Scientist: The target is a 3'-5' exonuclease from Bradyrhizobium, with this sequence: MSIDAEAHCVAEWFLDRKKAGYEWSQMACLYPEHWIGGRVAQILSGHGAPIDIAKDNRNRVSVKRVAVRFLSMHSAKGLEFPCVAIAGLGLLGRHGETVEECVRLTYVGVTRATHEALLTYSSESALVQRLIAWPAPRRRSFTR

The starting minibinder is: QESAYDPYYKDGKDPEYSESPEEFARRIAERTGGKHGVLVISRDDMRELRRALDPPASDEAKQVKVFEDFLKRNIRRN

The predicted pose of the binder on its target:
Amino acid sequence: MSIDAEAHCVAEWFLDRKKAGYEWSQMACLYPEHWIGGRVAQILSGHGAPIDIAKDNRNRVSVKRVAVRFLSMHSAKGLEFPCVAIAGLGLLGRHGETVEECVRLTYVGVTRATHEALLTYSSESALVQRLIAWPAPRRRSFTR
Amino acid sequence: QESAYDPYYKDGKDPEYSESPEEFARRIAERTGGKHGVLVISRDDMRELRRALDPPASDEAKQVKVFEDFLKRNIRRN
């Protein structure tokens, strides 16, 4: 899945959550890199969703509360939303983090969700291989 | 539990996908060339996870381990 297709997938999920009855303010998009969060926000905004992009944790008090919240995974601790998407999971770990640190960051991100969560990736990083591909891509043959 | 109250429950209806988690993941996989780059944690799955994490545990490493095991099991179900 391309990075752009990943961003479209995340935006589509939020739009579907809105149709399911969630409010925009109950949605958060988390990301390890600002540019992928920005791409998701751009796509979602193009579909009419109000957007609140948190930069460096400074903007929580100045923005209308009726918006999909966008913030880095590193800034999400202590926050809680009914619907959380983590975009760009395959990008986590590029700054020298160990796989264990990446799993912990993913844990923090997913546990911000109270109702539903989405995880997306477009590359098979060490984290993705640990959580998703291992040992599934090398499945032993199980005969009936 | 931090949020005992959920305004969606006031309507007498839970929010739901217009399609199942498997249907969403399959539709995305078809559109993206057959790679599974999407994991949806449904409301029921999230309730299960939060229950598993909610016995008081002072050790973050144990919580993270529970979480990791949950994801691996959930991913294989998709």

Colleague: All structures and binding effects here are computational predictions, with no experimental measurements behind them.

Scientist: What happens in the first trial, with P15L, L39Y and F67R in the binder?

Colleague: Predicted affinity falls sharply, and no reliable binding arrangement emerges. The binder's loop residue Pro15 only grazes the target, but its strand residue Leu39 lies against target Leu119, and its third-helix Phe67 against target Thr106, Tyr107 and Val110. Putting a charge on that largely nonpolar patch may be costly, though the edits aren't separated.

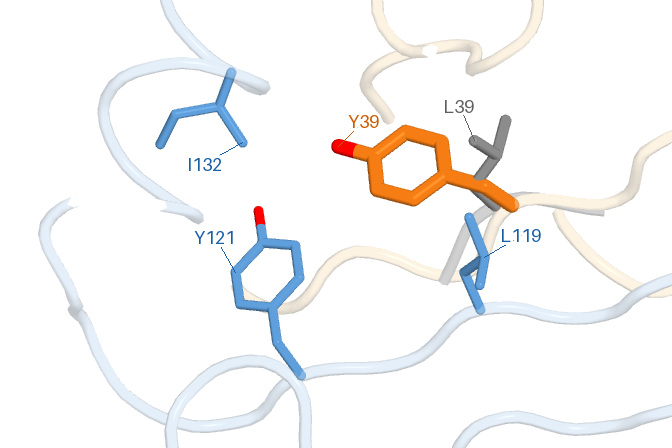
L39Y near target Leu119, Tyr121 and Ile132, with the old side chain gray, the new one orange and target residues blue. Here and below, any dashes link polar atoms that lie close in one sampled model; a bond that most other predictions lack is treated as absent in the text.

Scientist: And L39Y with R50H and L53M?

Colleague: Predicted affinity holds steady. Binder Tyr39 keeps the backbone hydrogen bond to target Leu119 but loses the packing. In the binder's second helix, His50 gives up the salt bridge to target Glu80, while Met53 adds target Thr111 to its contact with Tyr107. Gains may offset losses, and tyrosine at 39 can evidently be accommodated.

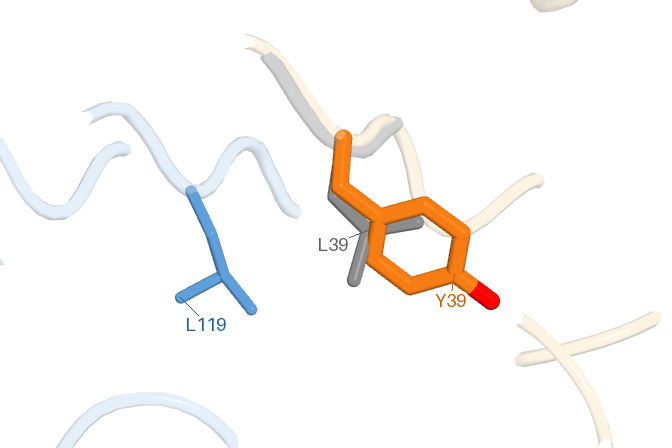
L39Y beside target Leu119.

Scientist: What about L39I alone?

Colleague: It is expected to enhance affinity, and this becomes the parent sequence. Binder Ile39 retains leucine's backbone bond and packing with target Leu119, and also reaches target Tyr121. Isoleucine branches close to the backbone and favors strands, which may suit this pairing of binder and target strands.

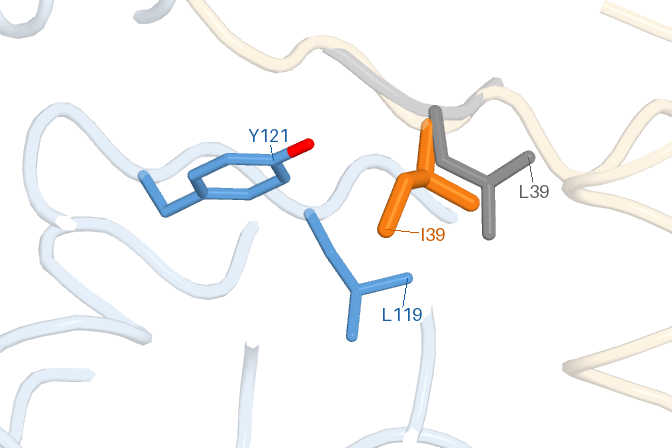
L39I with target Leu119 and Tyr121.

Scientist: How does F24I fare, in the binder's first helix?

Colleague: Predicted affinity falls. Binder Phe24 rests against target Cys9 and Trp13, whereas isoleucine only brushes target Trp13 and Leu118. A broad aromatic ring probably covers this face of the target helix better than a shorter, branched side chain.

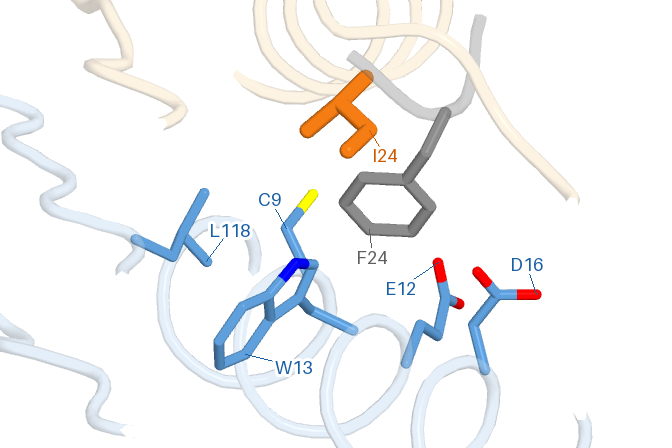
F24I among target Cys9, Glu12, Trp13, Asp16 and Leu118.

Scientist: And R43N, in the second helix?

Colleague: There is no real change in predicted affinity. Like arginine, binder Asn43 leans on target His115, and it adds a backbone hydrogen bond there, while binder Met46 loses target Glu116. The positive charge seems dispensable, and the parent sequence stays.

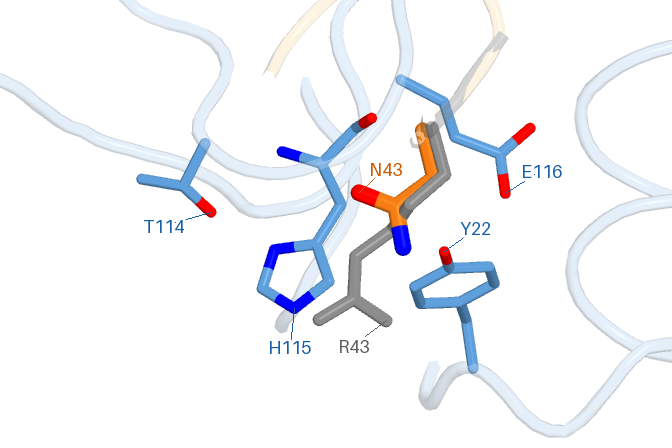
R43N near target Thr114, His115 and Glu116.

Scientist: What does M46V do, in that same helix?

Colleague: Predicted affinity stays about level, so the edit isn't kept. Binder Met46 contacts target Ala113, His115 and Glu116, and valine swaps Ala113 for Thr114. In this sequence, the smaller side chain still reaches the target loop.

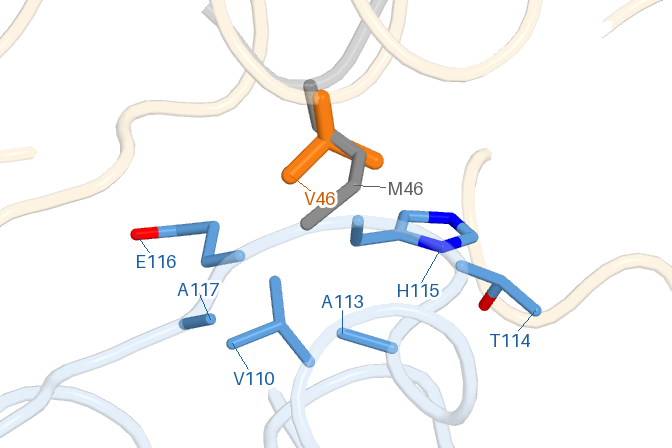
M46V beside target Ala113, Thr114, His115 and Glu116.

Scientist: What about G12L, in the binder's early loop?

Colleague: It leaves predicted affinity much as it was. Binder Gly12 has no persistent target contact, and leucine merely skims target Gly21. Added hydrophobic bulk presumably offers little without a surface to bury against.

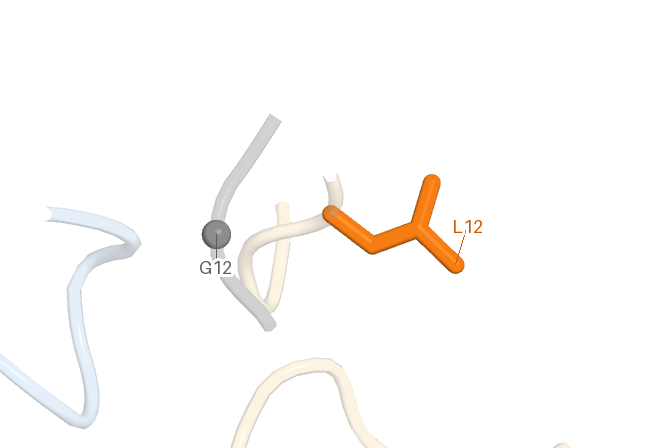
G12L with the old binder overlaid on the new pose and no target residue near enough to draw.

Scientist: And H36F, S42A and K72R together?

Colleague: Predicted affinity rises, and all three join L39I in the parent sequence. In the loop before the binder's strand, His36 touches target Met1, while Phe36 settles against target Ala5, Glu6 and Cys9. Binder position 42 remains peripheral. In the third helix, Lys72 sits near the like-charged target Arg130; Arg72 hydrogen-bonds to that residue's backbone, keeping target Leu131 but losing Trp134. The binder's Ile28 and Thr32 also gain packing on the target's first helix. Better coverage there and the new bond are plausible contributors, but no edit is isolated.

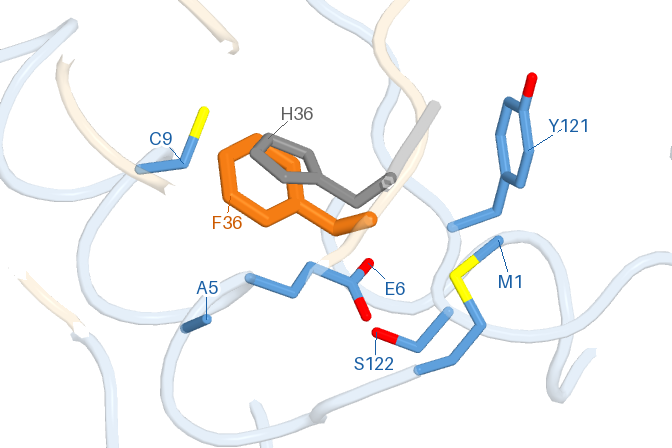
H36F near target Met1, Ala5, Glu6 and Cys9.

Scientist: How about I28V, L53R and V64L, one in each binder helix?

Colleague: That set is expected to reduce affinity. Binder Val28 keeps target Cys9 but loses His8 and Glu12, and binder Arg53 abandons leucine's contact with target Tyr107. Binder Leu64 touches target Val103, Arg104 and Tyr107, just as valine does. Lost packing at 28 and 53 could explain the decline.

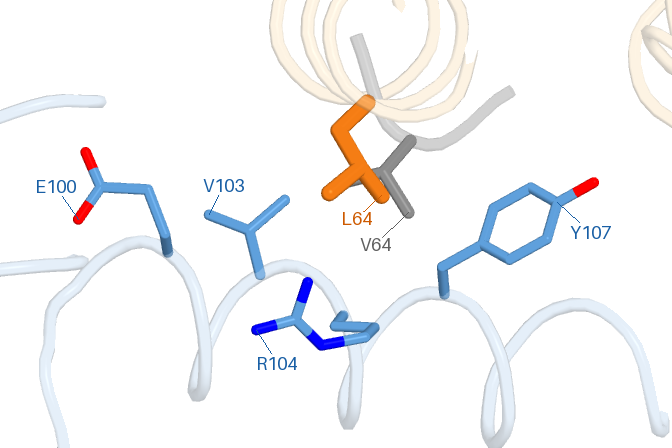
V64L with target Glu100, Val103, Arg104 and Tyr107.

Scientist: Suppose V64L comes with E48Y and R50H instead?

Colleague: Predicted affinity falls here too. Binder position 48 makes no lasting contact either way. Binder His50 keeps the hydrogen bond to target Ala113's backbone but loses the Glu80 salt bridge. Binder Leu64 retains its partners, although neighboring Gln63 leaves target Tyr107. Since R50H appeared earlier in a neutral combination, the missing bridge may not be the whole explanation.

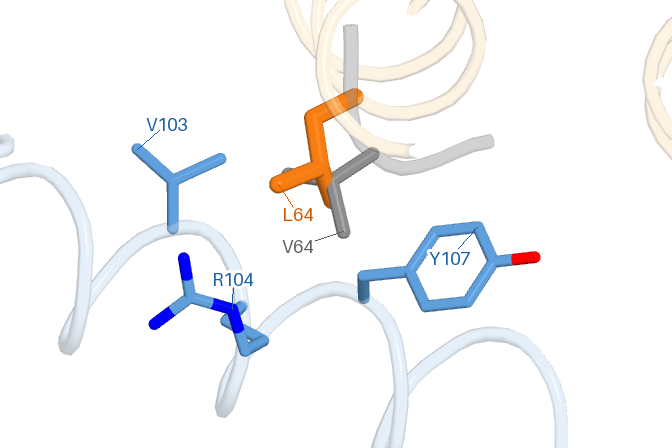
V64L against target Val103, Arg104 and Tyr107.

Scientist: What comes of A52L, in the second helix?

Colleague: Predicted affinity is essentially unchanged. Neither alanine nor leucine at this binder position engages the target consistently, so the extra carbons apparently add nothing to the interface.

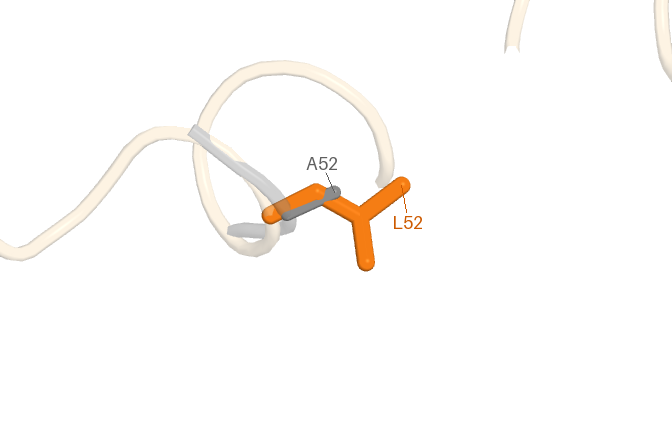
A52L, with no target residue near enough to draw.

Scientist: And M46V on the current parent sequence?

Colleague: This time predicted affinity drops steeply. Binder Val46 again trades target Ala113 for Thr114, so local contacts don't explain the difference. Farther away, binder Phe24 loses target Glu12 and binder Ile28 loses target His8. An edit tolerated in one sequence may not be tolerated in a close relative.

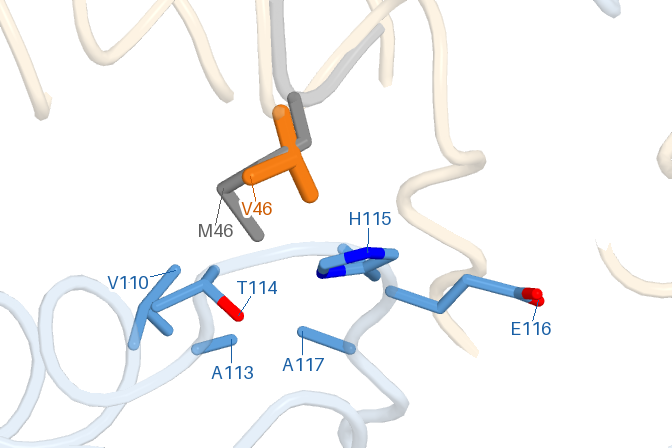
M46V near target Val110, Ala113, Thr114, His115 and Glu116.

Scientist: What about R43H?

Colleague: Predicted affinity hardly moves. Like asparagine, binder His43 preserves packing on target His115 and adds a backbone bond to it, while binder Met46 loses target Glu116. The position seems to accept quite different polar side chains.

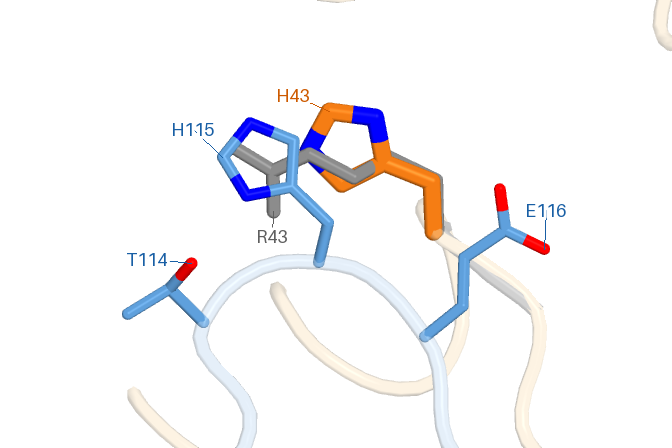
R43H beside target Thr114, His115 and Glu116.

Scientist: How do G37A and V38E in the binder's strand fare with I75V near its tail?

Colleague: They are expected to reduce affinity. Binder Ala37 keeps the backbone bond to target Tyr121 and adds packing. Binder Val38 lightly touches target Cys9 and the target strand, whereas Glu38 forms a salt bridge with target Arg140. Binder Val75 gains target Ile132 and Pro137. However, the binder shifts, and its Phe24 loses target Cys9 and Glu12. The new contacts may come at the expense of the original fit.

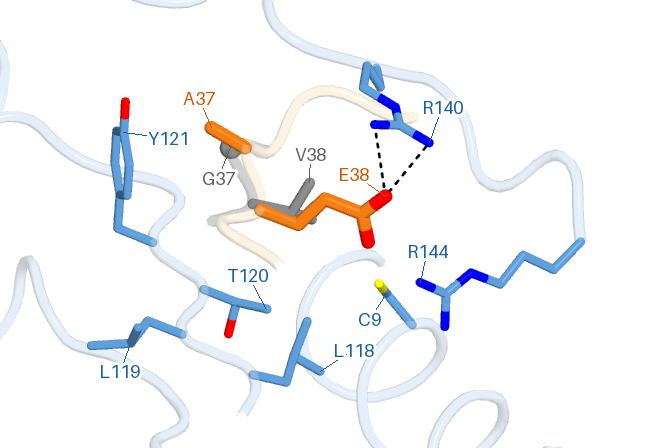
V38E and G37A near target Cys9, Leu118, Tyr121 and Arg140.

Scientist: And K10E, R43Q and R73L?

Colleague: Predicted affinity declines. Binder positions 10, in a loop, and 73, in the third helix, have no stable target contact before or after, and binder Gln43 still rests on target His115. The contacts don't explain this result, though the binder does become more negative overall.

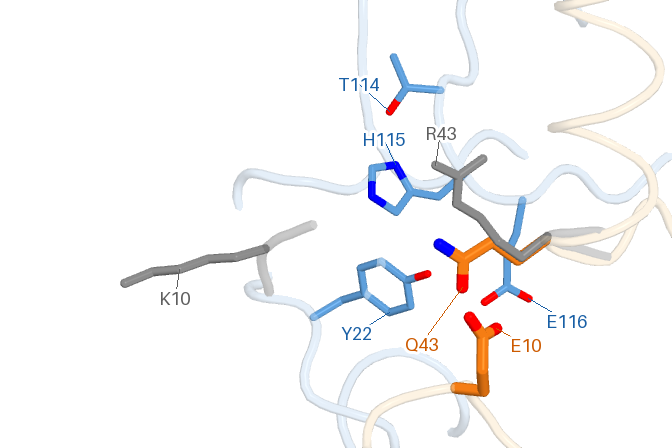
R43Q and K10E, with target Tyr22, Thr114, His115 and Glu116.

Scientist: What happens with R43P, V64L and E68L?

Colleague: The combination lowers predicted affinity. Binder Pro43 contacts target Glu116 instead of His115, and binder Leu64 loses target Arg104. In the third helix, binder Leu68 keeps target Val103 and gains Leu131, but cannot form glutamate's salt bridge with Arg130. The bridges from binder Arg27 to target Asp16 and binder Arg50 to target Glu80 also disappear. Lost charge pairing may matter, as may proline's constraint on the backbone.

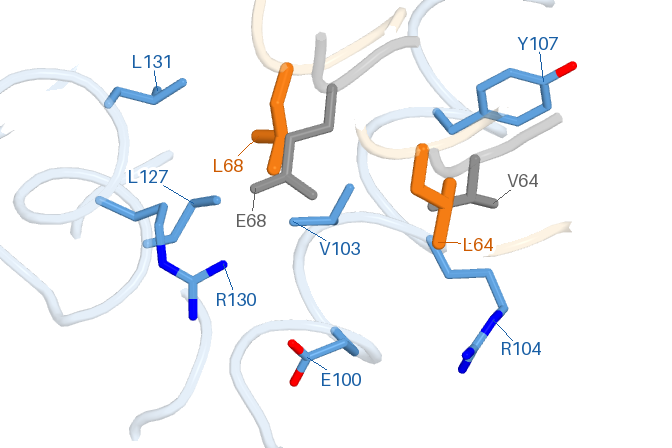
V64L and E68L near target Val103, Arg104, Tyr107, Arg130 and Leu131.

Scientist: And Y8K, R43K and R72K?

Colleague: Predicted affinity falls. Binder Lys8 loses tyrosine's faint loop contact with target Gln26, while binder Lys43 stays on target His115. Binder Lys72 loses arginine's bond to the target Arg130 backbone and its packing on Leu131, lying against the positive Arg130 instead. That suggests arginine fits better at 72, although the edit isn't isolated.

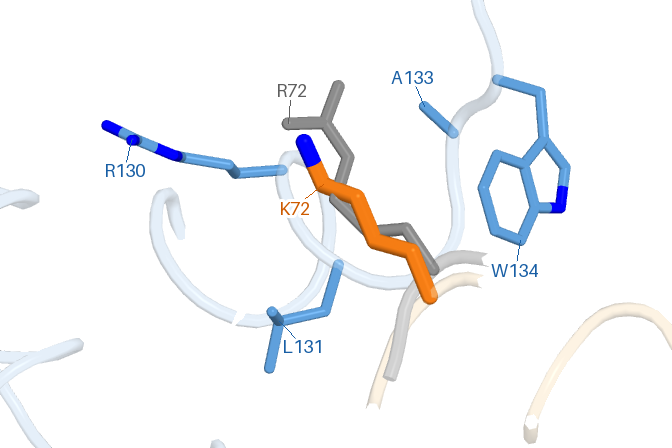
R72K with target Arg130, Leu131, Ala133 and Trp134.

Scientist: What about Y8A, Y9M and R73E?

Colleague: Predicted affinity remains about the same. The binder's Ala8 and Met9 give up contacts with target Gln26 and Tyr22, respectively, and its Glu73 only grazes target Arg139 and Ser141. These positions look peripheral. Binder Arg72 also loses its bond to target Arg130's backbone, so that bond alone may not be decisive.

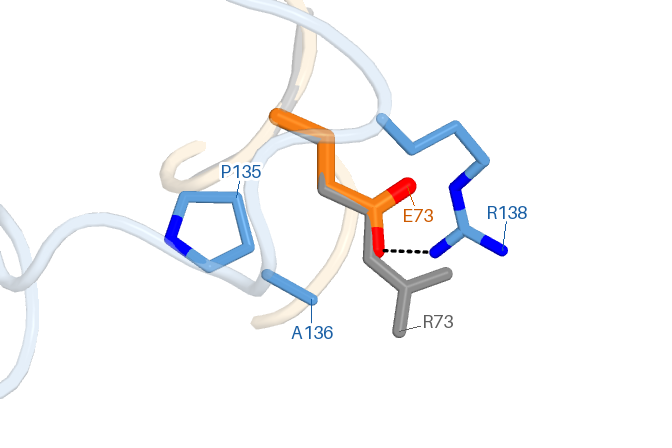
R73E near target Pro135, Ala136 and Arg138.

Scientist: And Y8F, I41K and E48D?

Colleague: They are expected to reduce affinity greatly, leaving no dependable model of the complex. Binder Tyr8 and Glu48 have little or no target contact, but binder Ile41 packs against target Ala117 and pairs with its backbone. Burying lysine's charge in that strand pairing is the likeliest cause, though it isn't tested alone.

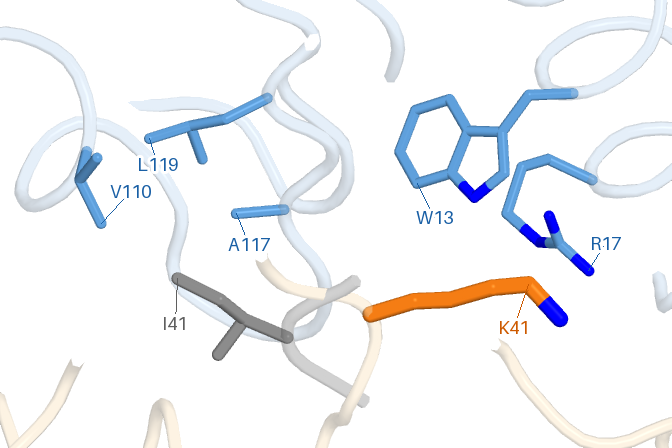
I41K among target Trp13, Arg17, Val110, Ala117 and Leu119.

Scientist: Which design comes out best overall?

Colleague: The one carrying H36F, L39I, S42A and K72R, with higher predicted affinity than the start and a confidently modelled interface: QESAYDPYYKDGKDPEYSESPEEFARRIAERTGGKFGVIVIARDDMRELRRALDPPASDEAKQVKVFEDFLRRNIRRN

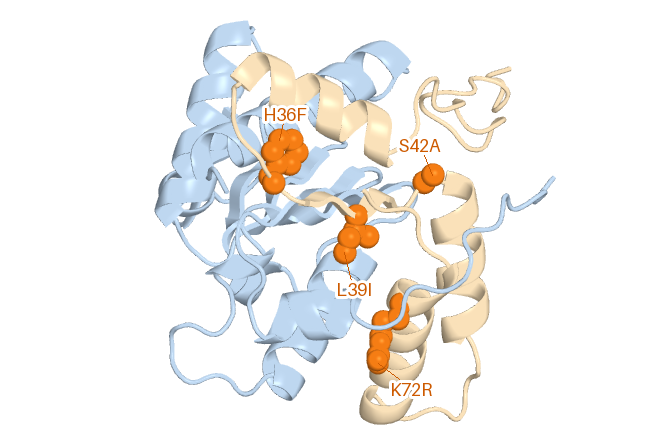
The final complex, with the target pale blue, the binder pale orange and side chains that differ from the start as orange spheres.

Scientist: So what does this target want from a binder?

Colleague: The predictions favor a strand whose Gly37, Ile39 and Ile41 pair with target Tyr121, Leu119 and Ala117, with branched hydrophobic side chains at 39 and 41. Against the target's first helix, they favor an aromatic ring at binder position 24, supported by Ile28 and probably Phe36. Binder Met46 covers the loop around target His115, and binder Leu53, Val64 and Phe67 provide nonpolar packing around target Tyr107.

The best model also pairs charges: binder Arg27 and Arg31 with target Glu12, binder Arg50 with target Glu80, and binder Glu68 with target Arg130. Arginine appears preferable to lysine at binder position 72, while 12, 43 and 52 tolerate the single edits tried without benefit.

The predictions argue against replacing the binder's Phe24 with isoleucine or its Met46 with valine. On weaker evidence from combined edits, they also discourage leucine at 64 and charges at the hydrophobic positions 38, 41, 53 and 67.